# Mutating a minibinder against a DUF2027 domain protein

The target is a DUF2027 domain-containing protein from Bacteroidota.

Target sequence: MIRIQELKAGDFVLAEYEGQQRMGEVTRVDGDQKQVAVETDVQEFWYEPQHLYPIPLSDESLRSLNFEKEEKEDGSVKYKKGSFRLLIAKKDDFSAIEIWYREDKRYQPNVHYIHQLQNHYLQMTKIHLTRDVMV

Starting minibinder: QSELERRIEELARGGNDSKLIADAFFYLSQLVFRARRRGEVAAPARLARILEQVLARGVPVDSQMRRNLRDHVEFLAEARQ

Folding the sequences together gives this model.
């Protein structure tokens, strides 16, 4: 269950209805009523937080956000978007990441989910981390 | 979808099946989403009226569902004109 205080418009989450999860983007947050509007590929719908789930950092989720992958000879992997970098010490191991933007380098052992990465990306770059392609 | 639409007629005739009501609210949001893209408002407008009648009968419905309906009715009223 995601804490509603962690969410803002633009964050990506999984929205659940009757056991089925769909990836969506938060469009509005109402902290007073504890309701979150999420737009999926089929609808926009107001959810209570118990039906919202975080999206884990993974090769798939980072590539869906248009990160370019660079595998190093030492087994480490760098994910790149513009000047922003996300580094992992071992392929497919996102348990502890390092993020870089210009001279700002941060070790982030507590960032495991896309919406948390989006928060750090915004703090560091002043630009929202979103999907580039509109359908 | 035709099966859900057939079951929705039970709500119009006074049915109170809570699972069907929840499914109808969820489906309304999908119809509204399509209407925003394609302009087809007749089906979602009809379903919204059915769900308003359900609420008028005093059937308990979660607050986020009431909020979804209110937002959709506002959109459909504007789009009709």
């Amino acid at each position: 269950m995601i804490r509603i205080q962690e969410l803002k418009a633009g964050d990506f989450v999984l929205a659940e209805y009757e056991g089925q999860q769909r990836m969506g983007e938060v469009t509005r947050v109402d902290g007073d009523q504890k309701q979150v509007a999420v737009e999926t590929d089929v609808q926009e719908f107001w959810y209570e937080p118990q039906h919202l789930y975080p999206i884990p950092l993974s090769d798939e989720s980072l590539r869906s956000l248009n990160f370019e992958k660079e595998e190093k000879e030492d087994g480490s992997v760098k994910y790149k978007k513009g000047s922003f970098r996300l580094l992992i010490a071992k392929k497919d191991d996102f348990s502890a990441i390092e993020i870089w933007y210009r001279e700002d380098k941060r070790y982030q052992p507590n960032v495991h989910y896309i919406h948390q990465l989006q928060n750090h990306y915004l703090q560091m770059t002043k630009i929202h981390l979103t999907r580039d392609v509109m359908v | 979808q035709s099966e859900l639409e057939r079951r929705i007629e039970e709500l119009a005739r006074g049915g109170n099946d809570s699972k069907l009501i929840a499914d109808a609210f969820f489906y309304l949001s999908q119809l509204v989403f399509r209407a925003r893209r394609r302009g087809e408002v007749a089906a979602p407008a009809r379903l919204a009226r059915i769900l308003e009648q359900v609420l008028a009968r005093g059937v308990p419905v979660d607050s986020q569902m009431r909020r979804n309906l209110r937002d959709h009715v506002e959109f459909l009223a504007e789009a009709r004109q």

All structures and binding changes here are computed predictions, unconfirmed by measurement.

## Mutant 1

Q: Binder residues F26, Q30 and F33 all rest against target Q43. What follows from F to S at position 26, Q to T at 30 and F to L at 33?

A: Predicted affinity falls sharply, and no reliable binding mode emerges. Smaller side chains probably cover this surface poorly. The starting design stays.

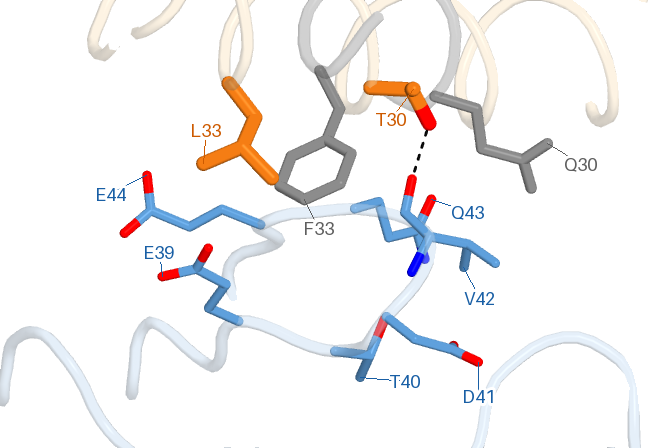
Positions 30 (Q to T) and 33 (F to L) beside target E39 to E44, with old side chains gray, new ones orange and target residues blue. Throughout, dashed lines are the polar contacts of just the one model drawn; some don't hold up in repeat predictions, and the text doesn't count them.

## Mutant 2

Q: Binder D71 forms a salt bridge with target R28 and a hydrogen bond with W46. What does D to I at position 71 do?

A: The modelled interaction gets weaker. Isoleucine packs against W46 but cannot make either polar bond, which likely explains the loss.

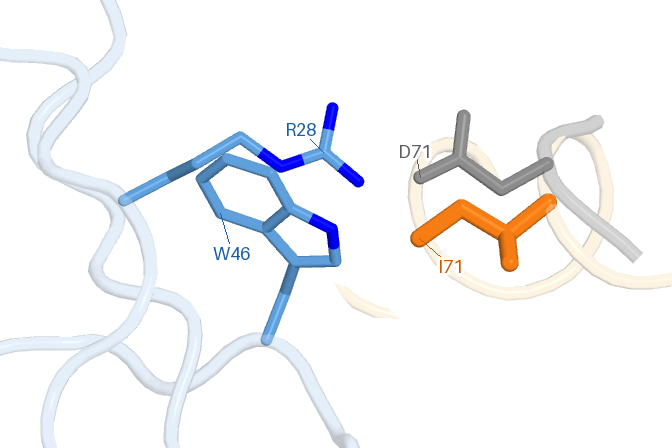
D to I at position 71, with target R28 and W46.

## Mutant 3

Q: Binder M65 lies against target F45. How does M to H at position 65 fare?

A: Predicted affinity falls. Histidine only grazes F45, and binder Q30 and Q64 lose contacts too. Flexible, nonpolar methionine seems to suit the ring better.

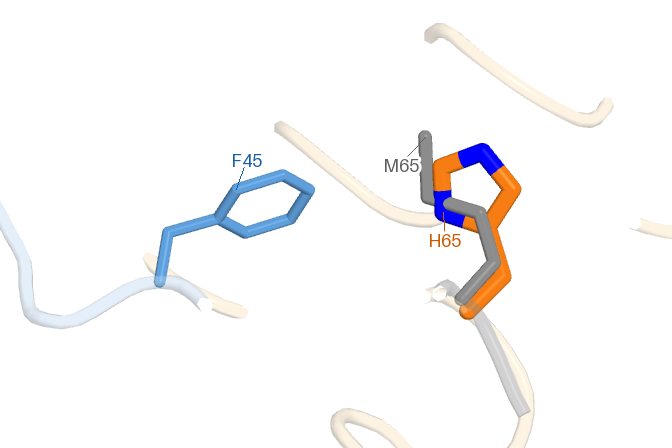
M to H at position 65, with target F45.

## Mutant 4

Q: Binder M65 touches target F45, R67 pairs with D30, and D71 with R28. What about M to Y at position 65, R to S at 67 and D to S at 71?

A: The modelled interaction gets much weaker, with no dependable placement. Removing the salt bridges is a plausible cause.

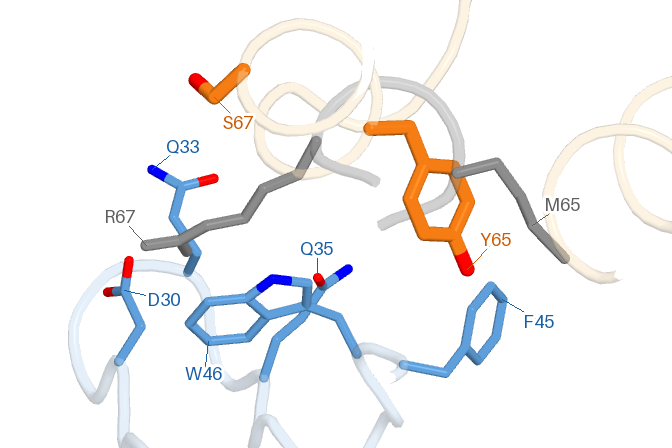
M to Y at 65 and R to S at 67, near target D30, Q35, F45 and W46.

## Mutant 5

Q: Binder F26 covers target Y17, Q43 and F45, F33 covers E39 and D41 to Q43, and D71 pairs with R28. What comes of F to W at position 26, F to M at 33 and D to F at 71?

A: Predicted affinity drops steeply, and the complex is uncertain. Bulkier tryptophan or the lost charge could be responsible.

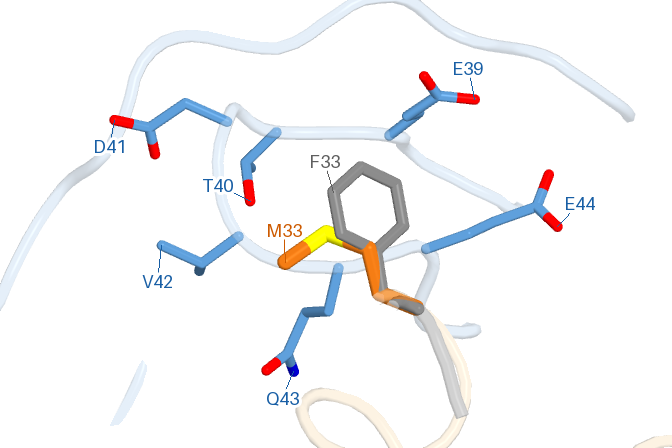
F to M at 33, overlaid on the earlier pose beside target E39 to E44.

## Mutant 6

Q: Binder K19 pairs with target E18, while D23 hydrogen-bonds to Y17 and N68 to the W46 backbone. What happens with K to N at position 19, D to T at 23 and N to S at 68?

A: The modelled interaction weakens greatly, leaving no trustworthy pose. The replacements may not reach those polar partners.

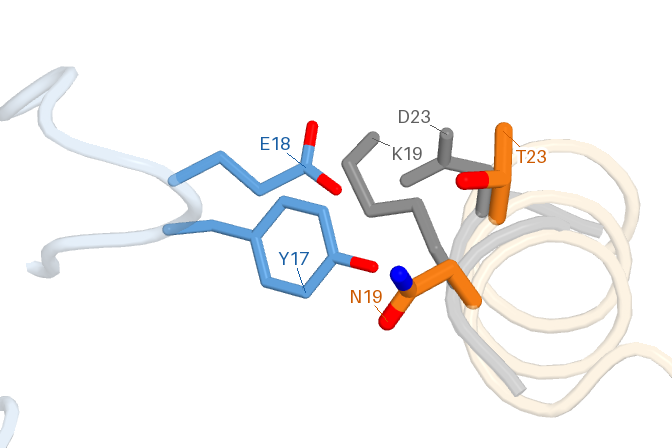
K to N at 19 and D to T at 23, with target Y17 and E18.

## Mutant 7

Q: Binder F33 sits on target E39, D41, V42 and Q43. What does F to M at position 33 do alone?

A: Predicted affinity holds about steady, so F33 stays. Methionine keeps this packing except with D41, while contacts elsewhere reshuffle. This suggests that mutant 5 suffers mainly from its other mutations.

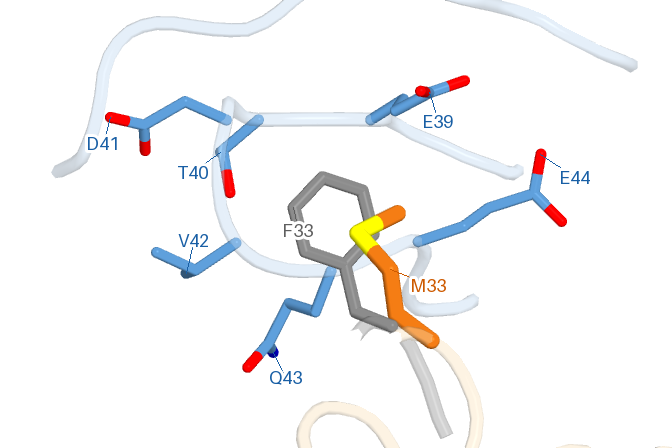
F to M at position 33, beside target E39 to E44.

## Mutant 8

Q: Binder S29 touches target Q43 and F45, Q30 hydrogen-bonds to Q43, and Q64 touches Q35 and W46. What about S to L at position 29, Q to S at 30 and Q to R at 64?

A: A large fall in predicted affinity follows, without a credible pose. Leucine may crowd the target, but no mutation is isolated.

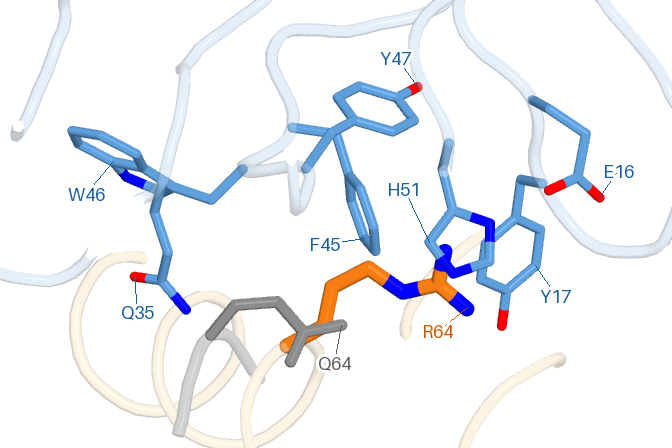
Q to R at 64, near target Q35, W46 and Y47.

## Mutant 9

Q: Binder K19, D23 and N68 bond to target E18, Y17 and W46, respectively. How do K to R at position 19, D to S at 23 and N to T at 68 fare?

A: The modelled interaction is far weaker and its geometry unresolved. Arginine keeps the charge, so disrupted hydrogen bonds at 23 or 68 may matter more.

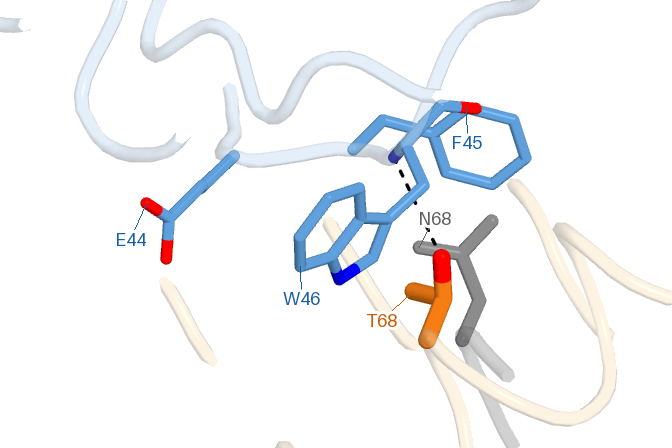
N to T at 68, with target E44, F45 and W46.

## Mutant 10

Q: Binder D71 bonds to target R28 and W46. What follows from D to E at position 71?

A: Predicted affinity rises, making this the best design so far. Glutamate keeps the salt bridge and hydrogen bond, and its longer chain also packs against W46. It apparently combines the packing of isoleucine with the charge of aspartate.

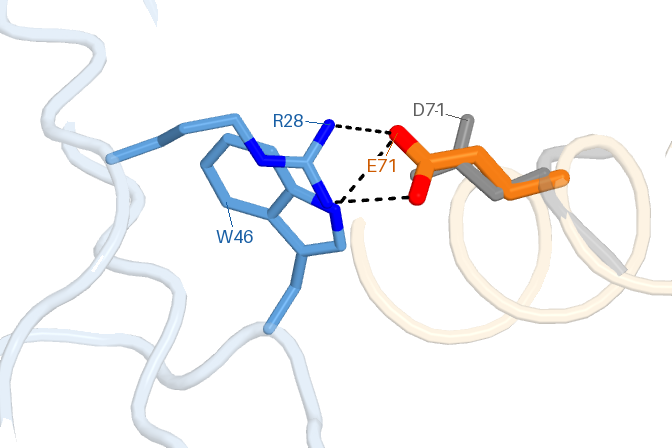
D to E at position 71, with target R28 and W46.

## Mutant 11

Q: Binder K19 pairs with target E18, N68 bonds to the W46 backbone, and E71 pairs with R28. What about K to R at position 19, N to M at 68 and E to Q at 71?

A: The modelled interaction gets much weaker, and docking is unreliable. Losing the amide at 68 or the charge at 71 could explain it.

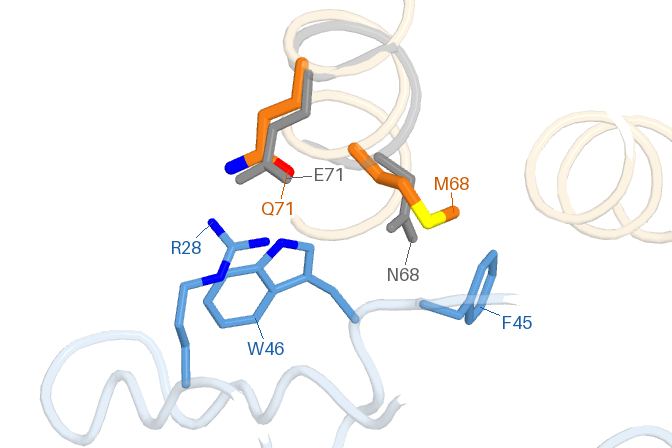
N to M at 68 and E to Q at 71, overlaid on the earlier pose near target R28, F45 and W46.

## Mutant 12

Q: Binder R67 forms a salt bridge with target D30, hydrogen-bonds to Q35 and lies against W46. What does R to Q at position 67 do?

A: Predicted affinity plunges, and no convincing complex forms. Since this mutation stands alone, arginine's charge and reach appear central.

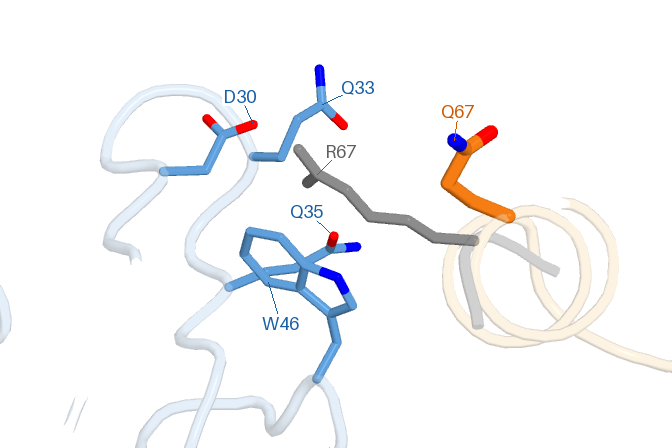
R to Q at 67, overlaid on the earlier pose near target D30, Q35 and W46.

## Mutant 13

Q: Binder S29 sits by target Q43 and F45, L55 makes no lasting target contact, and H72 brushes E44. What comes of S to G at position 29, L to V at 55 and H to F at 72?

A: The modelled interaction gets stronger, and all three mutations enter the best design so far. F72 packs against target F45, G29 only skims Q43, and V55 stays off the interface. The aromatic contact may drive the gain, though it is not tested separately.

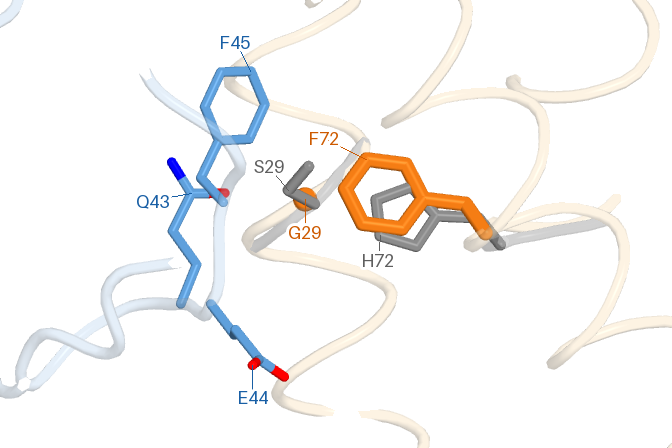
S to G at 29 and H to F at 72, with target Q43, E44 and F45.

## Mutant 14

Q: Binder Q64 touches target Q35 and E48, R67 pairs with D30, and F72 meets F45. How do Q to L at position 64, R to E at 67 and F to K at 72 fare?

A: Predicted affinity falls heavily, with no clear binding mode. Glutamate would likely repel D30, and lysine removes the aromatic contact.

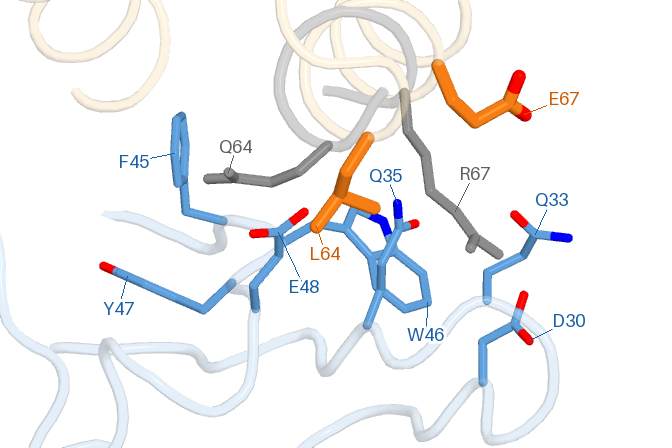
Q to L at 64 and R to E at 67, overlaid on the earlier pose near target D30, Q35 and E48.

## Mutant 15

Q: Binder A22 just brushes target Y17. What happens with A to Q at position 22?

A: The modelled interaction is essentially unchanged, so A22 stays. A backbone hydrogen bond with Y17 appears but seems to add little.

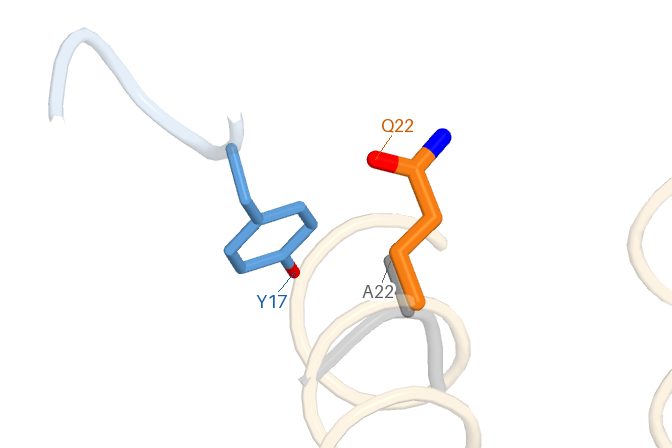
A to Q at position 22, with target Y17.

## Mutant 16

Q: Binder Q1 and R36 lack stable target contacts, while Q64 touches Q35 and E48. What about Q to D at position 1, R to K at 36 and Q to E at 64?

A: Predicted affinity stays about level, and the mutations are not kept. K36 pairs with target E44, and E64 hydrogen-bonds to H51 and the E48 backbone. Repulsion from E48 and the lost bond between binder E71 and target W46 may offset these gains.

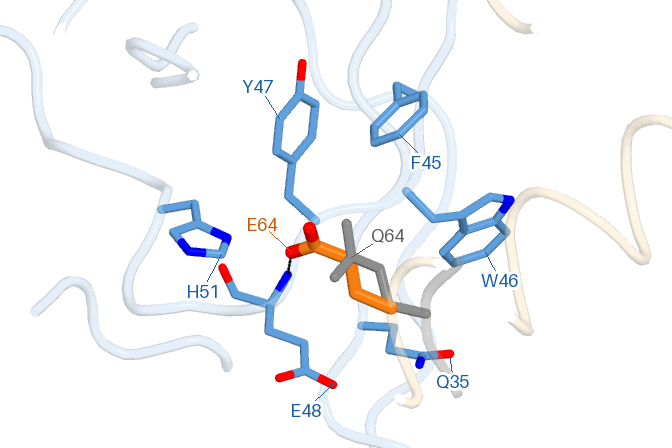
Q to E at 64, near target Y47, E48 and H51.

## Mutant 17

Q: Binder F25 grazes target F45, S63 hydrogen-bonds to Q35, and N68 to the W46 backbone. What follows from F to I at position 25, S to Y at 63 and N to W at 68?

A: The modelled interaction gets far weaker. I25 still only grazes F45, Y63 rests on Q33, and W68 covers E44 to W46. This bulk probably cannot make up for the lost hydrogen bonds.

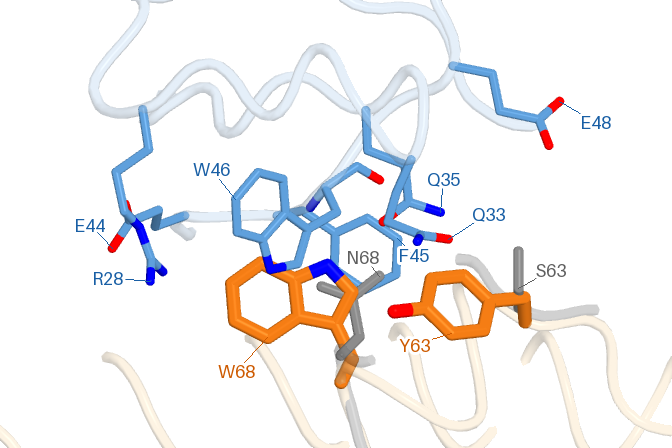
S to Y at 63 and N to W at 68, near target Q33, Q35, F45 and W46.

## What the target wants

The overall best is mutant 13, carrying G29, V55, E71 and F72. Its predicted affinity is far above that of the starting design, and its interface is modelled with confidence.

Final sequence: QSELERRIEELARGGNDSKLIADAFFYLGQLVFRARRRGEVAAPARLARILEQVVARGVPVDSQMRRNLREFVEFLAEARQ

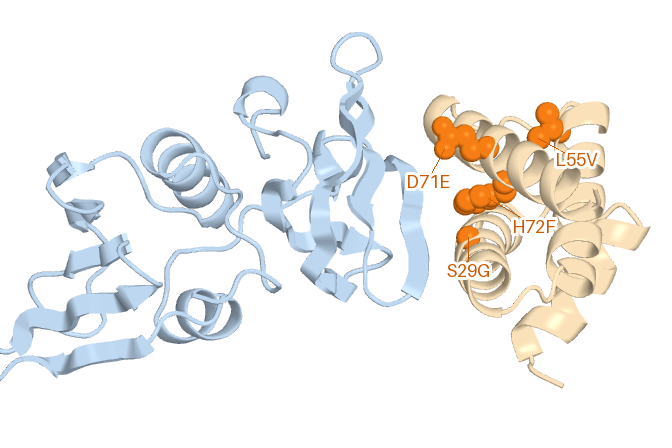
The final complex, with the target pale blue, the binder pale orange and changed side chains as orange spheres.

The predictions favor opposite charges facing target D30 and R28, each on a side chain long enough to lie against W46: arginine at binder position 67 and glutamate at 71. Around target F45 they favor nonpolar packing, from M65 and probably F26 and F72. Position 33 accepts phenylalanine or methionine.

With less certainty, since they change only in groups, the predictions support keeping binder N68 for the W46 backbone, S63 for Q35, Q30 for Q43, D23 for Y17 and K19 for E18.

They argue against removing the charge at 67 or 71, placing histidine at 65, or trading the hydrogen bonds at 63 and 68 for bulky rings.